The starting design is a 232-residue antibody Fv for which the modelling finds no reliable placement on its target, the uncharacterized rice protein Os08g0218700/LOC_Os08g12160 (Oryza sativa subsp. japonica). All structures and binding effects here are computed, not measured.

Target sequence: AKEEKPVVVLPPAAAPGEAPSADAAAFVRSCCDTALQADRDGSSFCYYHLLPYAAFFEGNQVKVAEVAATILSTNLWVYVDQLRKVQGGAGKGDPNLNACVDDFSVAAGENITREALQSLGRLAAAGNGKRSKEDLENAQKWIKGVEKPYNGGIGKASGCEIGYLFTYSDDLPAQKTLGYTFDTASSLINHIKL

Starting design: VH: EVQLVQSGAEVKKPGASVKVSCKASGYTFTDYYIHWVRQAPGQGLEWIGWISPNSGNTYYNEKFQGRATLTADTSTSTAYLELSSLRSEDTAVYYCARHSSWFYSYFDYWGQGTLVTVSS VL: DIVMTQSPDSLAVSLGERATINCKSSRSVLDSELNKNYLAWYQQKPGQPPKLLIYWASKYESGVPDRFSGSGSGTDFTLTISSLQAEDVAVYYCQQQAQIPTFGQGTKVEIK

Predicted starting complex, target first:
Amino acid sequence: AKEEKPVVVLPPAAAPGEAPSADAAAFVRSCCDTALQADRDGSSFCYYHLLPYAAFFEGNQVKVAEVAATILSTNLWVYVDQLRKVQGGAGKGDPNLNACVDDFSVAAGENITREALQSLGRLAAAGNGKRSKEDLENAQKWIKGVEKPYNGGIGKASGCEIGYLFTYSDDLPAQKTLGYTFDTASSLINHIKL
Amino acid sequence: EVQLVQSGAEVKKPGASVKVSCKASGYTFTDYYIHWVRQAPGQGLEWIGWISPNSGNTYYNEKFQGRATLTADTSTSTAYLELSSLRSEDTAVYYCARHSSWFYSYFDYWGQGTLVTVSS
Amino acid sequence: DIVMTQSPDSLAVSLGERATINCKSSRSVLDSELNKNYLAWYQQKPGQPPKLLIYWASKYESGVPDRFSGSGSGTDFTLTISSLQAEDVAVYYCQQQAQIPTFGQGTKVEIK
Repeated sequence: AKEEKPVVVLPPAAAPGEAPSADAAAFVRSCCDTALQADRDGSSFCYYHLLPYAAFFEGNQVKVAEVAATILSTNLWVYVDQLRKVQGGAGKGDPNLNACVDDFSVAAGENITREALQSLGRLAAAGNGKRSKEDLENAQKWIKGVEKPYNGGIGKASGCEIGYLFTYSDDLPAQKTLGYTFDTASSLINHIKL
Repeated sequence: EVQLVQSGAEVKKPGASVKVSCKASGYTFTDYYIHWVRQAPGQGLEWIGWISPNSGNTYYNEKFQGRATLTADTSTSTAYLELSSLRSEDTAVYYCARHSSWFYSYFDYWGQGTLVTVSS
Repeated sequence: DIVMTQSPDSLAVSLGERATINCKSSRSVLDSELNKNYLAWYQQKPGQPPKLLIYWASKYESGVPDRFSGSGSGTDFTLTISSLQAEDVAVYYCQQQAQIPTFGQGTKVEIK
């Protein structure tokens, strides 16, 4: 039987058309700009996709990273599901697609993902100066695991070349979203202050 | 500072081959695809293909299948384009360019170009 | 392949005046999930390689002057130079970012 994916719960998002407070929006802007300063489009993506959760953060940079990581984990599961559908249909027998399914399935590993999200939760609950270096390292280890198939497949994706997946672009709508959500989560996690 | 530095101009006869080099510096060479694009005199940009420097895997524009060969040497951080069975219409400036991002294809850094002239 | 068609092929614009370049793709390059258009613009000055100006149709690269802007969605895109300067004499290319790269044929911009 197929192993069920865990349900990852996001905090309530603002209703469509509901604006966050100016202070809450400014905090999200500050976190995104700090973490993604060298990548203006990445910072813009970060801001607009995290803005719906602005009321939840309450000035806590780790809550921002936690929500970003939760979105990444969800998008990664969606992408793996899309890859598997292509693998059973239009991409049947394609050895690069088979390698990419394998590599991204490892990156979406249930146990390491759960451990990382729990570590972020503990980091968010801790006060400044009381955050565990081990919890940060666990979250960073997870990002390294997700990064493996992302970096063009070389070495670790000894069969997965992401460039070949462009022939399936219409069947892989999550592909570009995944890249942006990875960049957002990775940058925010790596800018957590202990 | 990212730089892509290409080999010098070449003059070739029809039917010959040419090999253009593109030496990368200022970043981790194996982390980015290298694309090759050419531009005939007075003409626009024409995409040739890409190479993954770490794996050696390639993808070619159908027009160049069988004539273009893309390679990379990770020990020297150098990518190569070899074009065989040259014709006069292959006269062009050949550029290497770095792939900007994981899932979308724009080119953030370009080599200076290499003029290849094919004439009798 | 997605065919990219630019217009005009060339245009002459007086210093300080607006230059407008159009690009049309044979199919939509809009990602409706992200509300992003996968289109880049490049500037190629005489004797130089192309230089990235704009990506995602409307986002400009670091160091690009404010007079450059990109707009459009789906299949129809525009590059605007609001007040043409002498250093803007170049050929401008659009390029779709969604699939295997393809370029428009280019638009030459000259001082009138």

Antibody residues are marked HC (heavy chain) or LC (light chain), and unmarked residues belong to the target. Numbering runs sequentially along each chain. Each variant is built on and compared with the baseline, the best design up to that point.

HC Pro53Trp + HC Ser105Lys is predicted to be deleterious, though with some doubt. The mutations put a bulky ring in CDR-H2 and a positive charge in CDR-H3. Neither design docks convincingly, so contacts cannot explain the difference, and the starting design remains the baseline.

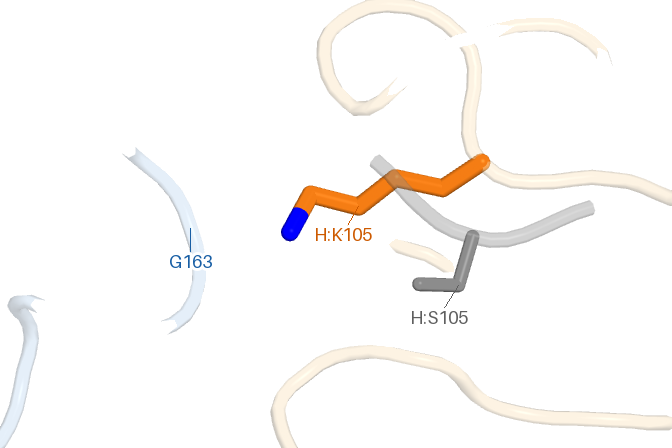
HC Ser105Lys near target Gly163, with the old binder laid onto the new pose, the old side chain in gray, the new one in orange and the target in blue. Here and below, any dashes link polar atoms that lie close in one sampled model; only those that persist from model to model count as bonds in the text.

With LC Gln97Tyr + LC Ala98Tyr, predicted affinity increases greatly. The Fv now takes a defined pose, in which LC Tyr98 of CDR-L3 hydrogen-bonds to Asp170 and, through its own backbone, to Lys176. LC Tyr97 makes no consistent target contact, though it might help shape the loop. Their contributions cannot be separated, and both enter the baseline.

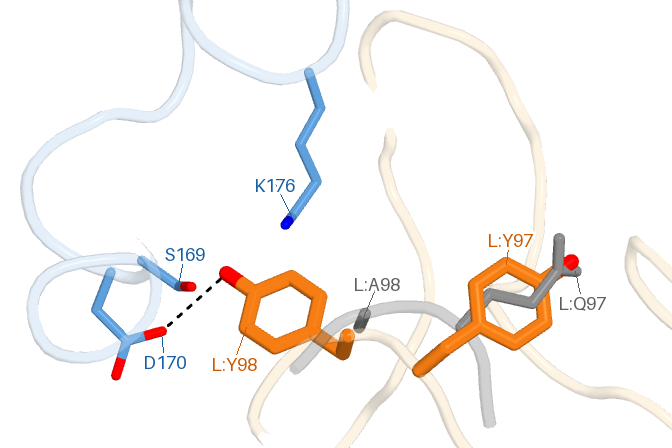
LC Gln97Tyr + LC Ala98Tyr with target Ser169, Asp170 and Lys176.

HC Asn57Ala + HC Trp102Leu + HC Tyr104Trp + LC Leu34Phe is predicted to be neutral. HC Ala57 still lies against Glu161 and Tyr164 but loses the hydrogen bond to Glu161. HC Leu102 only grazes the target, where the tryptophan rests on Tyr150 and Phe182, and HC Trp104 replaces a bond to the Lys176 backbone with packing. LC Phe34 exchanges Lys176 and Tyr180 for Tyr48 and His49. A new salt bridge from HC Asp108 to Arg40 may help offset the losses. The baseline is unchanged.

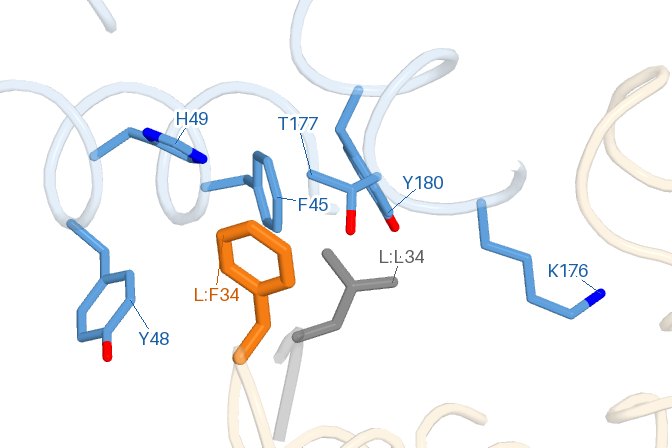
LC Leu34Phe among target Phe45, Tyr48, His49, Lys176, Thr177 and Tyr180.

The calculation disfavors HC Ser52Arg + LC Arg27Ser + LC Leu34Tyr. HC Arg52 reaches much farther than serine, forming a salt bridge with Glu161 and hydrogen bonds to the backbone of Tyr150 and Asn151. However, LC Ser27 gives up the salt bridge to Asp170, LC Tyr34 leaves Lys176 and Tyr180, and the pose shifts, with HC Tyr33 no longer pressed against Glu161 and Gly163. These losses plausibly outweigh the new bonds, and the variant is dropped.

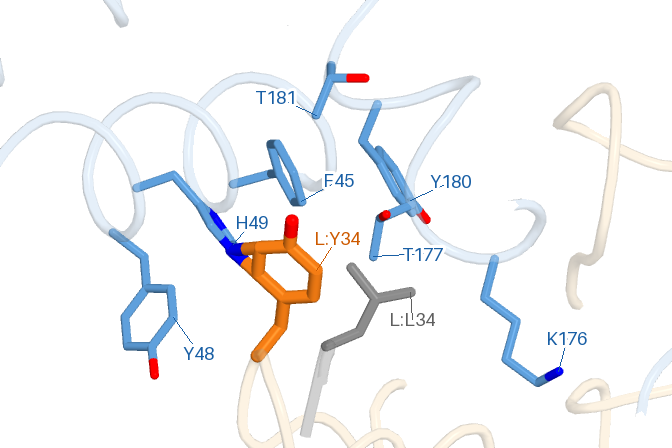
LC Leu34Tyr with target residues including Phe45, Tyr48, His49, Thr177 and Tyr180.

HC Tyr33Phe is predicted to be strongly deleterious. In the baseline, this CDR-H1 tyrosine lies against Glu161 and Gly163, hydrogen-bonding to the glutamate and to the glycine backbone. Phenylalanine lacks only the hydroxyl, yet the Fv no longer has a reliable pose. This suggests that the hydroxyl's bonds anchor the heavy chain, and the tyrosine stays.

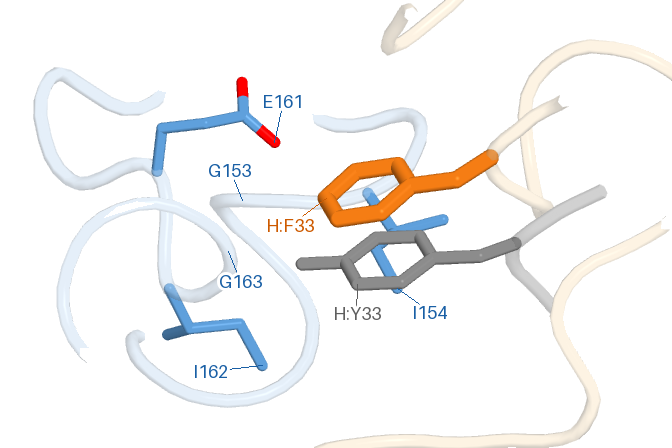
HC Tyr33Phe beside target Gly153, Ile154, Glu161, Ile162 and Gly163.

HC Ser52His + HC Trp102Ile + HC Ser105Met + LC Leu34Trp is favored by the calculation. Two serines that hardly reach the target give way to longer side chains: HC His52 contacts and hydrogen-bonds to Glu161, and HC Met105 lays its nonpolar chain on Phe166. LC Trp34 keeps the leucine's contacts with Phe45, Thr177 and Tyr180, while HC Ile102 touches the target more lightly than the tryptophan it replaces. Filling the gaps at the serines is a possible source of the gain, although no mutation is isolated. All four are carried forward.

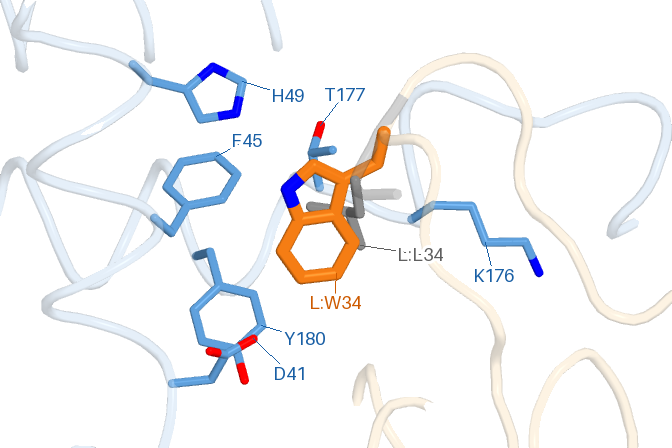
LC Leu34Trp with target Asp41, Phe45, His49, Lys176, Thr177 and Tyr180.

LC Glu33Trp + LC Gln99Trp leaves predicted affinity about the same. LC Trp33 settles against Pro173, which the glutamate only brushes, but LC Trp99 is as loosely engaged with Phe166, Ser169 and Asp170 as the glutamine. Elsewhere, Phe166 gains HC Tyr59 and LC Ile100 as partners and loses HC Met105. The added bulk seems merely to redistribute contacts, and neither mutation is kept.

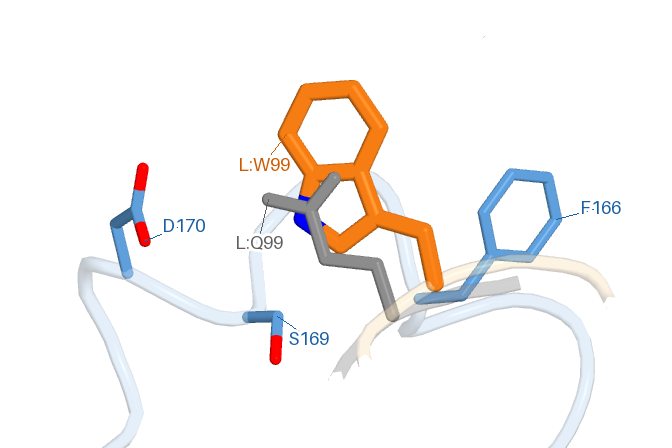
LC Gln99Trp near target Phe166, Ser169 and Asp170.

For HC Tyr33Arg + HC Thr58Lys, predicted affinity decreases sharply. The baseline has HC Tyr33 bonded to Glu161 and Gly163, and the HC Thr58 backbone bonded to Tyr164, whereas the variant cannot be placed with confidence. Arginine could in principle pair with Glu161, but added positive charge appears to be no substitute for the tyrosine's fit. The lysine may also contribute, and both mutations are discarded.

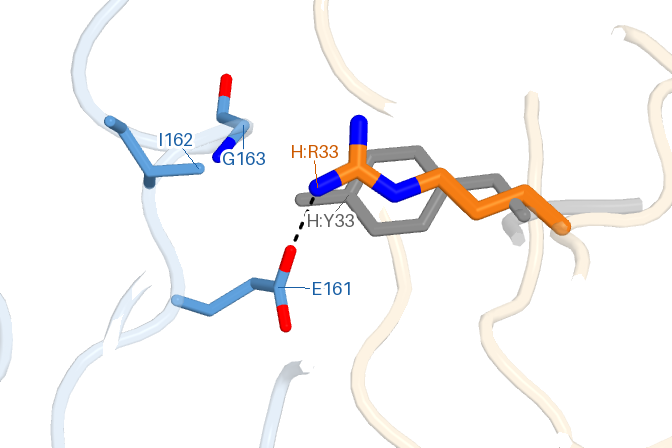
HC Tyr33Arg with target Glu161, Ile162 and Gly163.

HC Tyr33Trp + HC His52Ser + HC Met105Ser is heavily disfavored by the calculation. It removes two hydrogen-bond partners of Glu161 along with the methionine on Phe166, and no dependable pose remains. An earlier baseline docks with both serines, so suspicion falls on the tryptophan, which is larger than tyrosine and has no hydroxyl. It is not tested alone, however. The baseline stands.

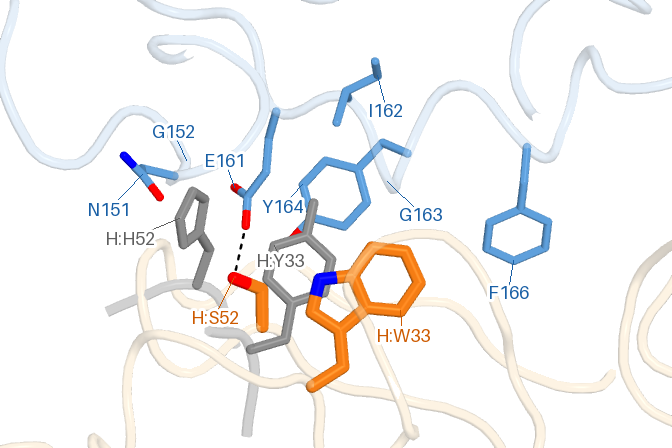
HC Tyr33Trp + HC His52Ser with target residues including Asn151, Glu161, Gly163 and Tyr164.

HC His52Ser + HC Met105Ser + LC Trp34Glu brings a large decrease in predicted affinity. The pose becomes uncertain even with HC Tyr33 present. Besides shortening the side chains that meet Glu161 and Phe166, the variant puts a carboxylate where LC Trp34 covers Phe45, Thr177 and Tyr180. Burying a charge on this largely aromatic patch is probably costly, though the serines may share the blame. None of the three is retained.

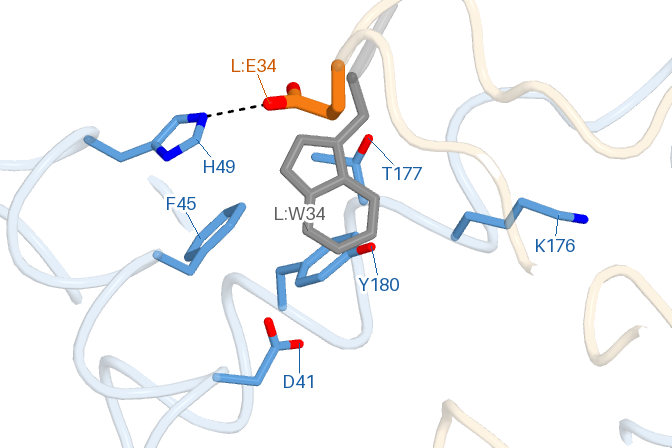
LC Trp34Glu among target Asp41, Phe45, His49, Lys176, Thr177 and Tyr180.

LC Arg27Lys + LC Gln99Tyr is predicted to be beneficial. LC Lys27 preserves the salt bridge with Asp170. LC Tyr99 rests on Ser169 and Asp170 and hydrogen-bonds to the latter, where glutamine makes only glancing contact. Nearby, LC Tyr98 gains packing with Ser169, and LC Ile100 with Phe166. A closer CDR-L3 fit with an extra polar bond is the likeliest explanation, although the lysine's share is unknown. Both mutations join the baseline.

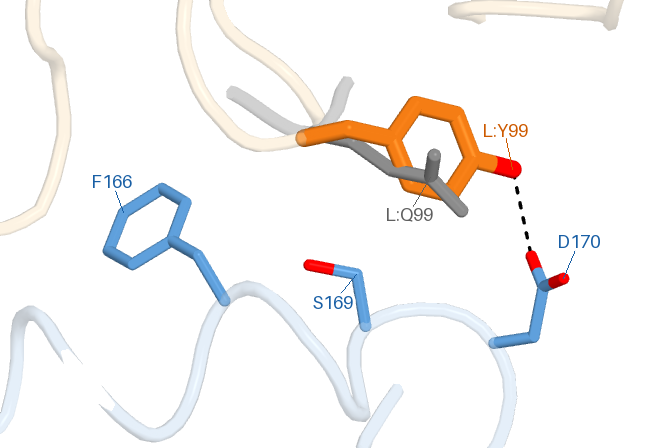
LC Gln99Tyr beside target Phe166, Ser169 and Asp170.

With HC Tyr33His + LC Tyr98Leu, predicted affinity decreases. HC His33 keeps a hydrogen bond to Glu161 but loses the tyrosine's packing and its bond to Gly163, and HC Ser55 also lets go of Glu161. LC Leu98 retains its backbone bond to Ser169 but not the one to Lys176. Both sites lose contacts, so either mutation could be responsible, and the variant is set aside.

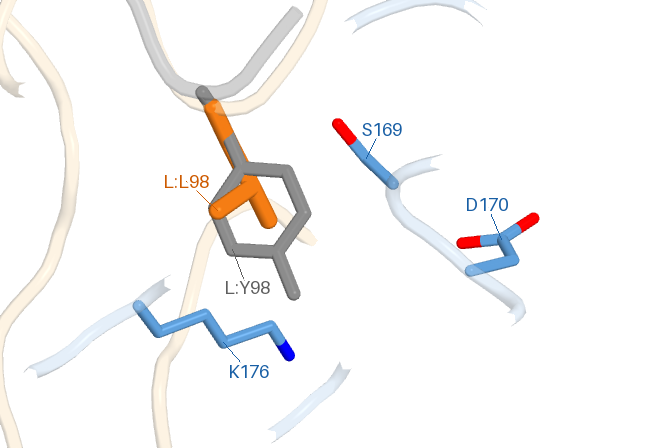
LC Tyr98Leu with target Ser169, Asp170 and Lys176.

LC Trp34Leu + LC Lys59Arg is predicted to be neutral. LC Leu34 still covers Phe45 and Tyr180, touching Thr177 in place of His49, which suggests that a smaller hydrophobic residue can serve here. LC Arg59 turns a contact with Asp41 into a salt bridge but approaches the like-charged Arg40, so attraction and repulsion may cancel. The baseline does not change.

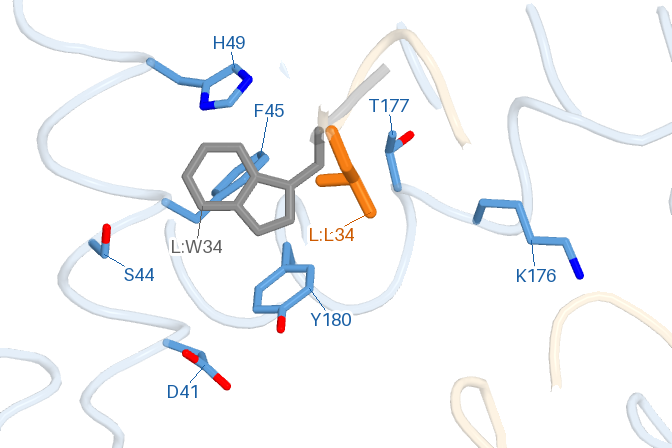
LC Trp34Leu with target residues including Phe45, His49, Lys176, Thr177 and Tyr180.

HC Asp31Glu + HC Tyr104Val + LC Trp34Leu + LC Tyr98Glu is neither favored nor disfavored by the calculation. HC Glu31 comes near the like-charged Glu147, and HC Val104 keeps contact with Tyr180 but loses hydrogen bonds to the backbone of Gly179 and Tyr180. In possible compensation, LC Glu98 retains the backbone bonds to Ser169 and Lys176 and adds a salt bridge with Lys176. LC Leu34 again covers Phe45 and Tyr180. These mutations are not adopted.

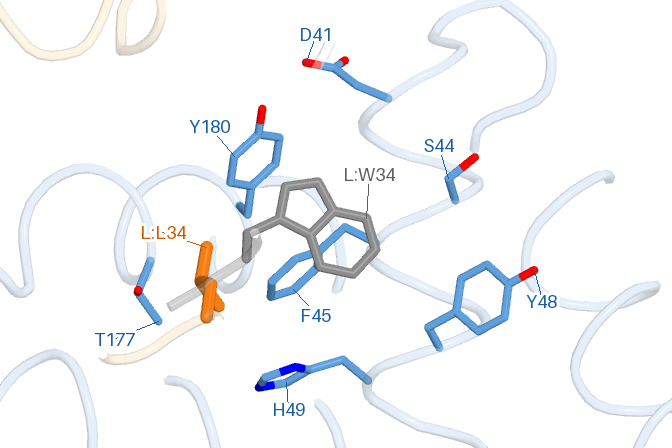
LC Trp34Leu with target residues including Phe45, Tyr48, His49, Thr177 and Tyr180.

The best design overall carries HC Ser52His + HC Trp102Ile + HC Ser105Met + LC Arg27Lys + LC Leu34Trp + LC Gln97Tyr + LC Ala98Tyr + LC Gln99Tyr. Its predicted affinity is far above that of the start, and its interface is modelled with confidence.

Final design: VH: EVQLVQSGAEVKKPGASVKVSCKASGYTFTDYYIHWVRQAPGQGLEWIGWIHPNSGNTYYNEKFQGRATLTADTSTSTAYLELSSLRSEDTAVYYCARHSSIFYMYFDYWGQGTLVTVSS VL: DIVMTQSPDSLAVSLGERATINCKSSKSVLDSEWNKNYLAWYQQKPGQPPKLLIYWASKYESGVPDRFSGSGSGTDFTLTISSLQAEDVAVYYCQQYYYIPTFGQGTKVEIK

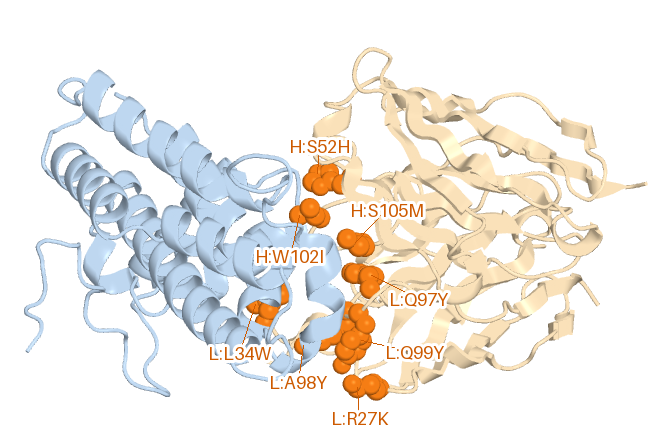
The whole final complex, with the target in pale blue, the binder in pale orange and side chains that differ from the start as orange spheres.

Against this target, the predictions most clearly favor tyrosine at HC 33, where it bonds to both Glu161 and the Gly163 backbone. Every variant that replaces it is disfavored, including the one that removes only its hydroxyl. HC His52, HC Ser55 and HC Asn57 complete the hydrogen bonding around Glu161, while nonpolar HC Met105 and LC Ile100 cover Phe166.

On the light chain, where the evidence comes from combined mutations, the predictions favor tyrosines at LC 97 to 99 and a positive residue at LC 27, so that the chain engages Ser169, Asp170 and Lys176. Glutamate also appears tolerable at LC 98, where it keeps the backbone bonds. LC 34 suits a hydrophobic side chain, such as tryptophan or leucine, against Phe45 and Tyr180. The changes to avoid are any replacement of HC Tyr33 and, less certainly, a negative charge at LC 34, loss of the LC 27 salt bridge, and shrinking both HC 52 and HC 105 to serine.